# Side-chain requirements for a nanobody against a protein kinase domain

A surface that mixes charged and hydrophobic groups poses a chemical problem: a binder must cover the nonpolar side chains without stripping water from charges that it leaves unpaired. The site considered here, on a protein kinase domain-containing protein from Euteleostomi, was such a surface, formed by helices and a short loop.

Target sequence: MLPIRWMPPESIMYRKFTTESDVWSLGVVLWEIFTYGKQPWYQLSNNEVIECITQGRVLQRPRTCPKEVYDLMLGCWQREPHMRLHIKEIYSLLQNLAKASPVYLDILG

Starting nanobody: QLQLVESGGGLVQAGGSMRLSCAASRNDNILYMGWHRQAPGKQRELVAKIVEEDAYYADSVKGRFTISRDNTKNTVYLQMNSLKVEDTAVYYCAARLRSSISYYWGQGTQVTVSS

Predicted complex (target, then binder):
Amino acid sequence: MLPIRWMPPESIMYRKFTTESDVWSLGVVLWEIFTYGKQPWYQLSNNEVIECITQGRVLQRPRTCPKEVYDLMLGCWQREPHMRLHIKEIYSLLQNLAKASPVYLDILG
Amino acid sequence: QLQLVESGGGLVQAGGSMRLSCAASRNDNILYMGWHRQAPGKQRELVAKIVEEDAYYADSVKGRFTISRDNTKNTVYLQMNSLKVEDTAVYYCAARLRSSISYYWGQGTQVTVSS
């Protein structure tokens, strides 16, 4: 069974798996962390999730998630793969967040 | 704020060559620089990008186009060889800072390839 809830539109529609698709999945993992392990799209069936992702919808901001972290998630979930954050950009942004507010470390921790 | 200024576009015959330049107002913290293009009636598409030291190319331009950068001039170049009519488009420079999730875009430069 394919992990469709972690997959970007191009992986679902065309079975294309790239570094850019890994970045999308990383964003979903961040979302899971800030929801304390909820299943992505937990309210929807598998078929409904496929439709949502292919139509360009993204997961909502978790209650505990700072806006800066959600903006990072949105950067991972750009529809066009080449517009997504690069892994080195994500690393840099996360380092900046950890330095600016140790509170995020407790949530992740 | 990062500003990007493209230059070097124009009219060229098929089979010819052209070099585009994109000068950035700053070089600090630029992680991504690249070129996208948009033909009439089509979506903007990636042509080439540099992330750190690594270059990436769209399949349609591999072997014909070369992206490079000169950090001393804060400039990225796109050398376009063996040009085809299908390469006709407005070419946009794009960049992203290490500290930002937003793309910065240039105003675009027209490249027209005639037969």

All structures and effects on binding were computed, and none was measured experimentally. Each trial mutated the template, meaning the best design so far. Mutated residues belong to the nanobody, and their contact partners to the target. Numbering is sequential along each chain and follows no antibody scheme.

## 1. Positions 31 and 32

Leucine 31 to lysine and tyrosine 32 to lysine altered CDR1, where Leu31 rested against Glu89 and Tyr32 grazed it. Predicted binding was weaker, and the variant could not be placed reliably. Adding positive charge near an acid was apparently not enough.

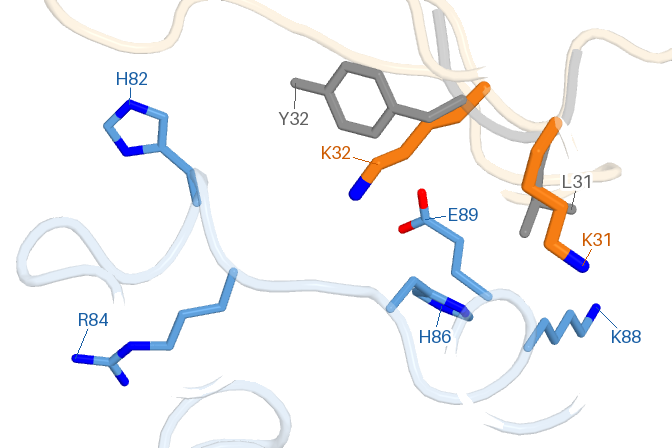
Leucine 31 to lysine and tyrosine 32 to lysine, overlaid on the template's pose, with old side chains gray, new ones orange, and target residues, including His86 and Glu89, blue. These views use one predicted model apiece and draw its polar contacts as dashes; some don't hold up in repeat predictions, and the text doesn't count them.

## 2. Positions 96 and 101

In CDR3, arginine 96 to asparagine accompanied isoleucine 101 to valine. Arg96 had formed a salt bridge with Glu89, hydrogen-bonded to the Met83 backbone and touched Leu85; Ile101 had contacted Asp71 and Leu85. The variant underperformed in silico and lacked a dependable pose. Losing the only salt bridge to Glu89, or some hydrophobic bulk, may have contributed.

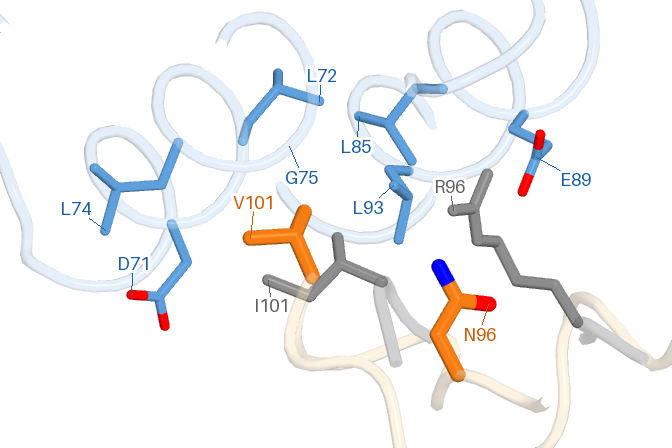
Arginine 96 to asparagine and isoleucine 101 to valine, with target Asp71, Leu85 and Glu89.

## 3. Positions 56 and 96

Tyrosine 56 to leucine changed a CDR2 residue that brushed His86, while arginine 96 to methionine replaced the partner of Glu89. The modelled interface deteriorated, leaving the orientation uncertain. Methionine is long but uncharged, so the target acid may have gone unpaired.

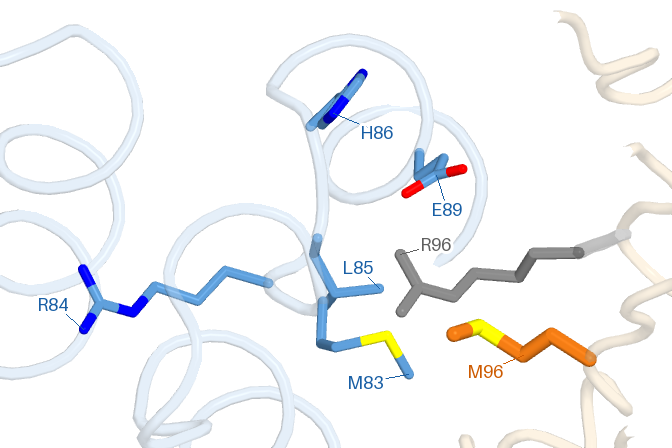
Arginine 96 to methionine, with target Met83, Leu85 and Glu89.

## 4. Positions 98 and 99

Arginine 98 to glycine came with serine 99 to glutamate. The Arg98 backbone had hydrogen-bonded to Ser92, and Ser99 had skimmed Leu93 and Asn96. Predicted binding was essentially unchanged, and the template was kept. Both sets of contacts persisted, consistent with a backbone bond needing no side chain.

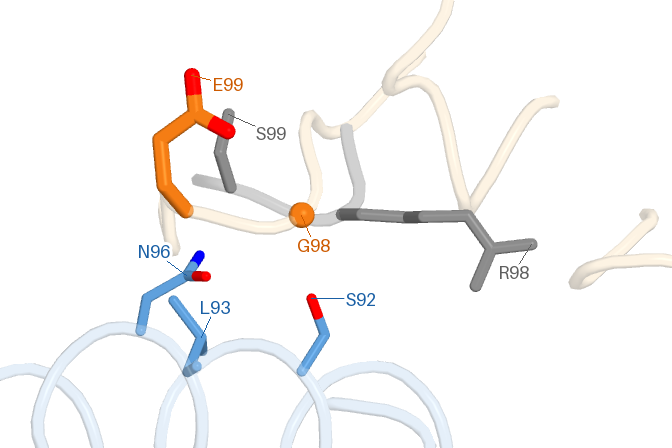
Arginine 98 to glycine and serine 99 to glutamate, with target Ser92, Leu93 and Asn96.

## 5. Positions 101 and 103

Isoleucine 101 to leucine, beside Asp71 and Leu85, was paired with tyrosine 103 to phenylalanine. Tyr103 had lain against Met83 and hydrogen-bonded to the His82 backbone. The variant performed comparably in silico and was not adopted. Leu101 additionally reached Leu72 and Leu93, whereas Phe103 kept the packing but lost the bond, so the effects may have cancelled.

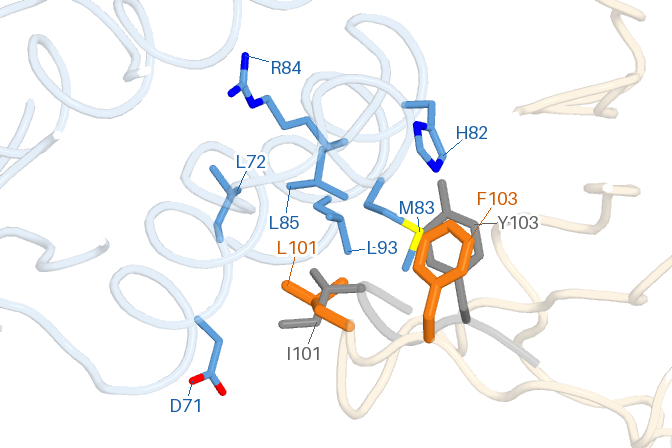
Isoleucine 101 to leucine and tyrosine 103 to phenylalanine, with target Leu72, His82, Met83 and Leu93.

## 6. Positions 49 and 101

Lysine 49 to isoleucine altered a marginal CDR2 contact with His82, and isoleucine 101 to asparagine altered the packing against Asp71 and Leu85. The pair was predicted to weaken binding. No trustworthy pose emerged, but a polar amide would plausibly suit the target's leucines poorly.

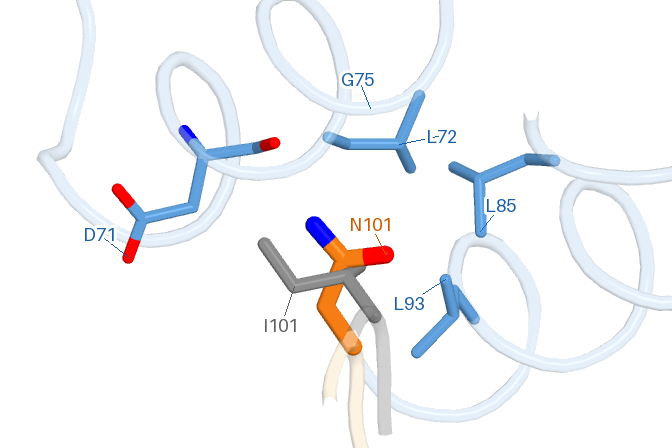
Isoleucine 101 to asparagine, overlaid on the template's pose, with target Asp71, Leu72 and Leu85.

## 7. Positions 31 and 52

Leucine 31 to tyrosine and glutamate 52 to aspartate replaced residues lying against Glu89 and Lys88, respectively. This was a poorer predicted binder, with uncertain geometry. The ring may have been too bulky, or the acid too short.

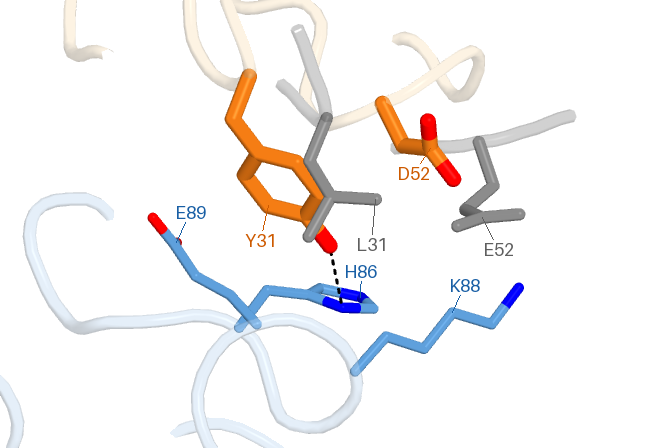
Leucine 31 to tyrosine and glutamate 52 to aspartate, with target Lys88 and Glu89.

## 8. Positions 96 and 103

Arginine 96 to leucine and tyrosine 103 to threonine replaced the residues bonded to the Met83 and His82 backbones. Predicted binding was weaker, and no pose was secure. Possible causes were the loss of the sole salt bridge to Glu89 and of the ring covering Met83.

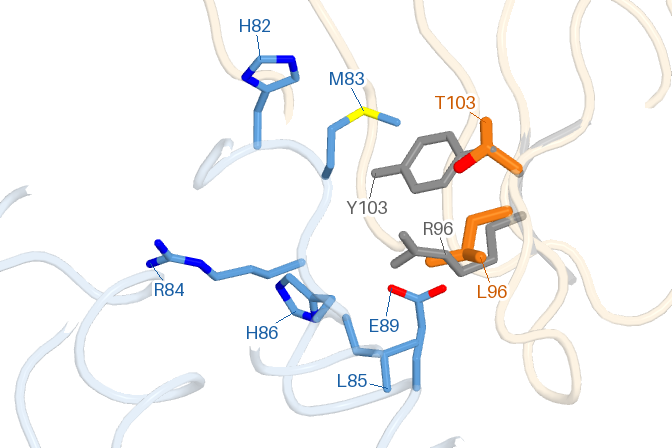
Arginine 96 to leucine and tyrosine 103 to threonine, overlaid on the template's pose, with target His82, Met83 and Glu89.

## 9. Positions 52 and 99

Glutamate 52 to aspartate shortened a neighbour of Lys88, while serine 99 to glycine removed a side chain grazing Leu93 and Asn96. The variant underperformed in silico, without interpretable contacts. The parallel with trial 7 cast suspicion on Asp52, although neither trial isolated it.

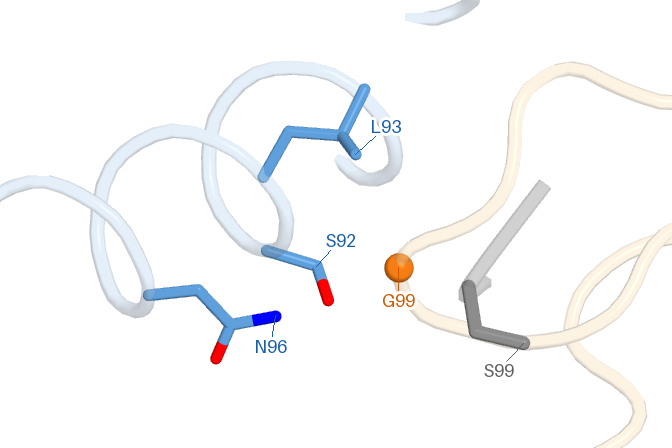
Serine 99 to glycine, with target Ser92, Leu93 and Asn96.

## 10. Positions 32 and 99

Tyrosine 32 to arginine and serine 99 to phenylalanine changed two lightly engaged residues, the first near Glu89 and the second near Leu93 and Asn96. The modelled interface improved, and this variant became the template. Arg32 formed a salt bridge with Glu89 and hydrogen-bonded to the His82 and Arg84 backbones, while Phe99 settled against Asn96. A guanidinium group can serve several oxygen atoms at once, which may explain the gain, though Phe99 could also have contributed.

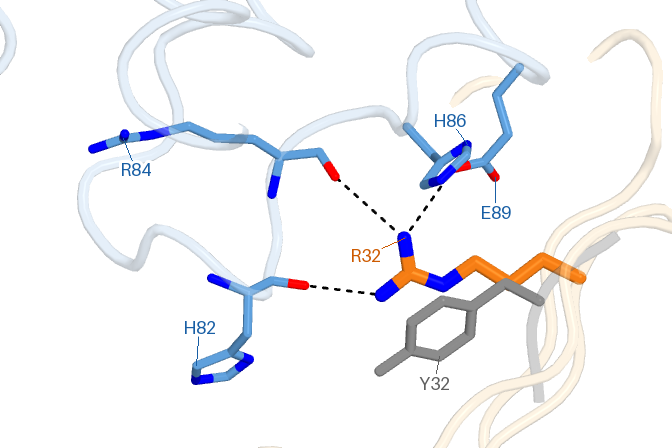
Tyrosine 32 to arginine, with target His82, Arg84 and Glu89.

## 11. Positions 49 and 51

Lysine 49 to threonine was combined with valine 51 to tyrosine. In the new template, Lys49 brushed His86, and Val51 sat against His86 and Lys88. Predicted binding was far weaker, with no reliable placement. The aromatic ring may have overfilled the space that valine occupied.

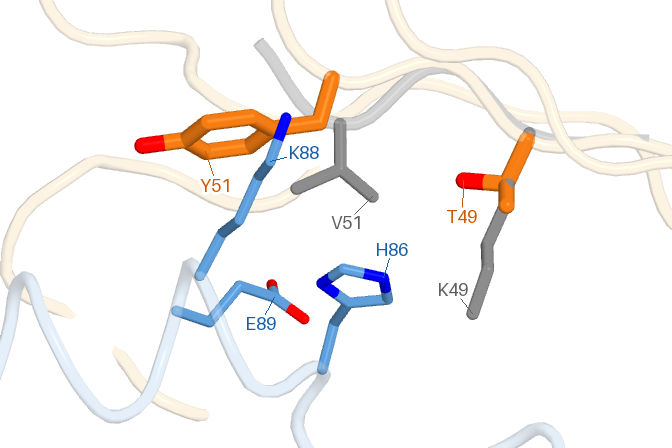
Lysine 49 to threonine and valine 51 to tyrosine, overlaid on the template's pose, with target His86 and Lys88.

## 12. Positions 32 and 101

Arginine 32 to histidine replaced the link to His82, Arg84 and Glu89, and isoleucine 101 to tyrosine enlarged the residue against Asp71 and Leu85. The modelled interface deteriorated sharply and became ill defined. Histidine probably lacked arginine's reach and charge, and tyrosine may have crowded the target.

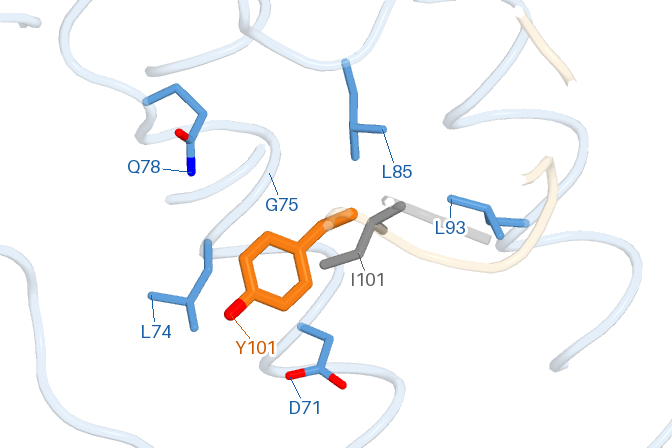
Isoleucine 101 to tyrosine, with target Asp71, Gly75 and Leu85.

## 13. Positions 51 and 52

Valine 51 to threonine and glutamate 52 to valine altered CDR2, where Val51 contacted His86 and Lys88 and Glu52 just reached Lys88. The result was a much poorer predicted binder with an unresolved pose. Adding a hydroxyl at a packed position or removing an acid near a lysine could each have been costly.

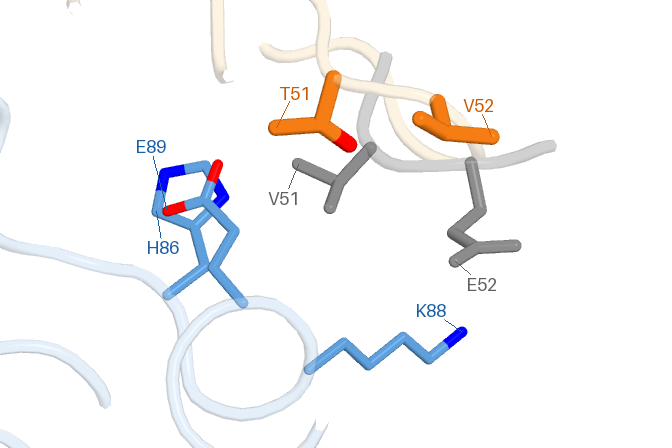
Valine 51 to threonine and glutamate 52 to valine, with target His86, Lys88 and Glu89.

## 14. Positions 32 and 101

Arginine 32 to leucine, at the contact with His82, Arg84 and Glu89, accompanied isoleucine 101 to tyrosine, beside Asp71 and Leu85. The variant greatly underperformed in silico and gave no credible pose. Leucine cannot reproduce arginine's polar bonds, but Tyr101, shared with trial 12, remained an equally possible cause.

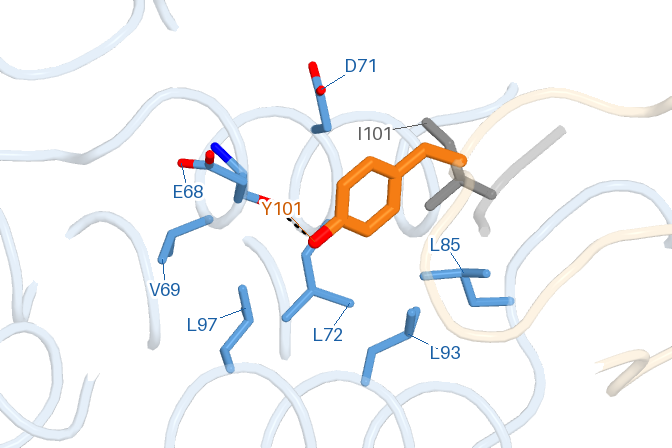
Isoleucine 101 to tyrosine, with target Asp71, Leu72, Leu85 and Leu93.

## 15. Positions 56 and 99

Tyrosine 56 to phenylalanine changed a residue now hydrogen-bonded to His86, and phenylalanine 99 to glycine removed the ring against Asn96. Predicted binding stayed about level, so the template stood. Phe56 contacted His82, the Gly99 backbone bonded to Ser92, and binder Glu52 gained a salt bridge with Lys88. These gains may have offset losses that included the bonds from binder Arg32 and Arg96 to the Arg84 and Met83 backbones.

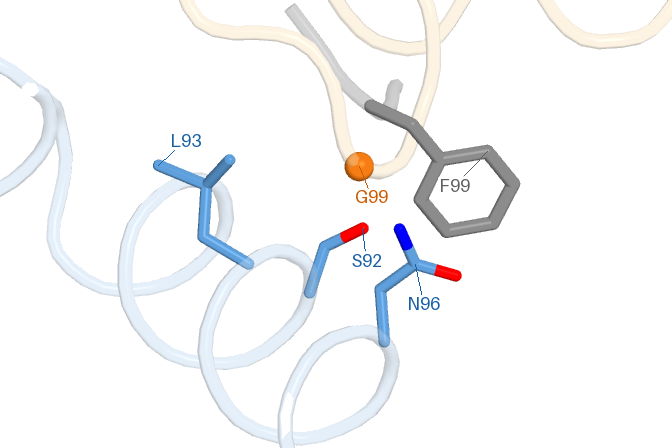
Phenylalanine 99 to glycine, with target Ser92, Leu93 and Asn96.

## 16. Positions 96 and 99

Arginine 96 to leucine was joined by phenylalanine 99 to glutamate. Arg96 had engaged Met83, Leu85 and Glu89, and Phe99 had touched Asn96. The mutations were predicted to strengthen binding greatly, and both entered the template.

The new residues made only faint contacts, Leu96 with Leu85 and Glu89, and Glu99 with Asp71. Elsewhere in the binder, Lys49 gained a hydrogen bond to the His82 backbone, Val51 reached Glu89, and Ile101 reached Leu93. With binder Arg32 already pairing with Glu89, a second arginine may have become redundant, and its removal may have allowed a closer fit. This would accord with trials 2, 3 and 8, which lacked Arg32, although position 96 was never mutated alone.

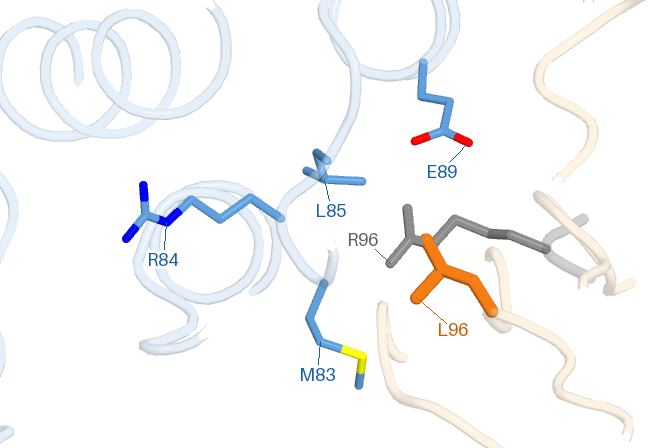
Arginine 96 to leucine, with target Met83, Leu85 and Glu89.

## 17. Positions 32 and 101

Arginine 32 to glycine removed the side chain bonded to His82, Arg84 and Glu89; isoleucine 101 to leucine reshaped the one against Asp71, Leu72, Leu85 and Leu93. Predicted binding was much weaker, and the pose was indeterminate. Since Leu101 had been tolerated in trial 5, loss of Arg32 was the likelier cause.

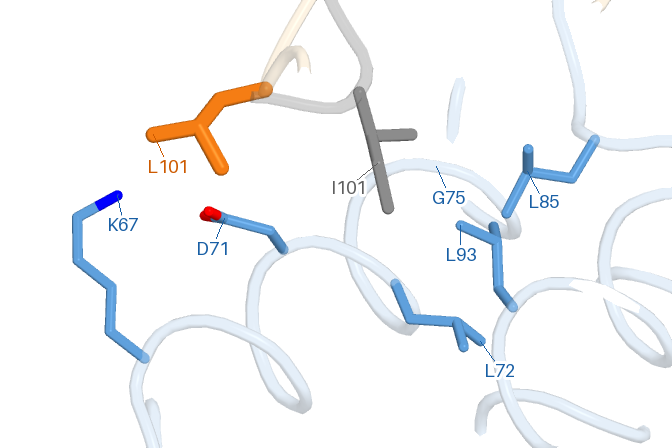
Isoleucine 101 to leucine, overlaid on the template's pose, with target Asp71, Leu72, Leu85 and Leu93.

## What the target favors

The best design came from trial 16 and was a far better predicted binder than the start, with a confidently modelled interface. Its net mutations were tyrosine 32 to arginine, arginine 96 to leucine and serine 99 to glutamate.

Final sequence: QLQLVESGGGLVQAGGSMRLSCAASRNDNILRMGWHRQAPGKQRELVAKIVEEDAYYADSVKGRFTISRDNTKNTVYLQMNSLKVEDTAVYYCAALLRESISYYWGQGTQVTVSS

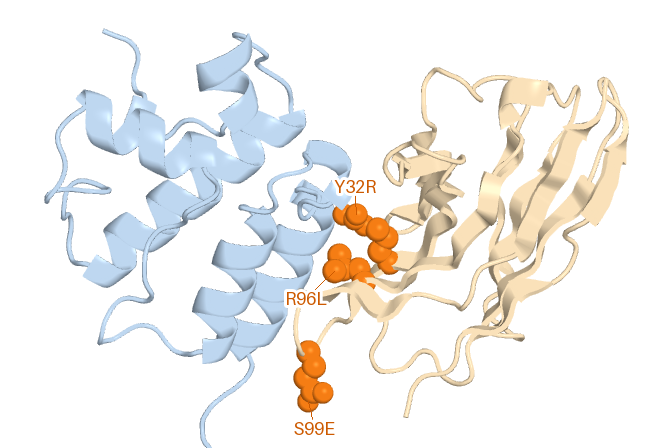
The final complex, with the target pale blue, the binder pale orange and side chains differing from the start as orange spheres.

The predictions favored an arginine at binder position 32 to pair with target Glu89 and bond to the adjacent loop backbone. With that in place, they favored leucine at 96 together with glutamate at 99, although positions 98 and 99 tolerated varied side chains. They also favored isoleucine or leucine at 101 against the target's leucine patch, an aromatic ring at 103 over target Met83, and retention of binder Leu31, Val51 and Glu52 beside target His86, Lys88 and Glu89.

On the evidence of paired mutations, the predictions argued against leaving target Glu89 without an arginine partner, placing polar or bulky residues at binder positions 51 and 101, and shortening or removing the acid at 52.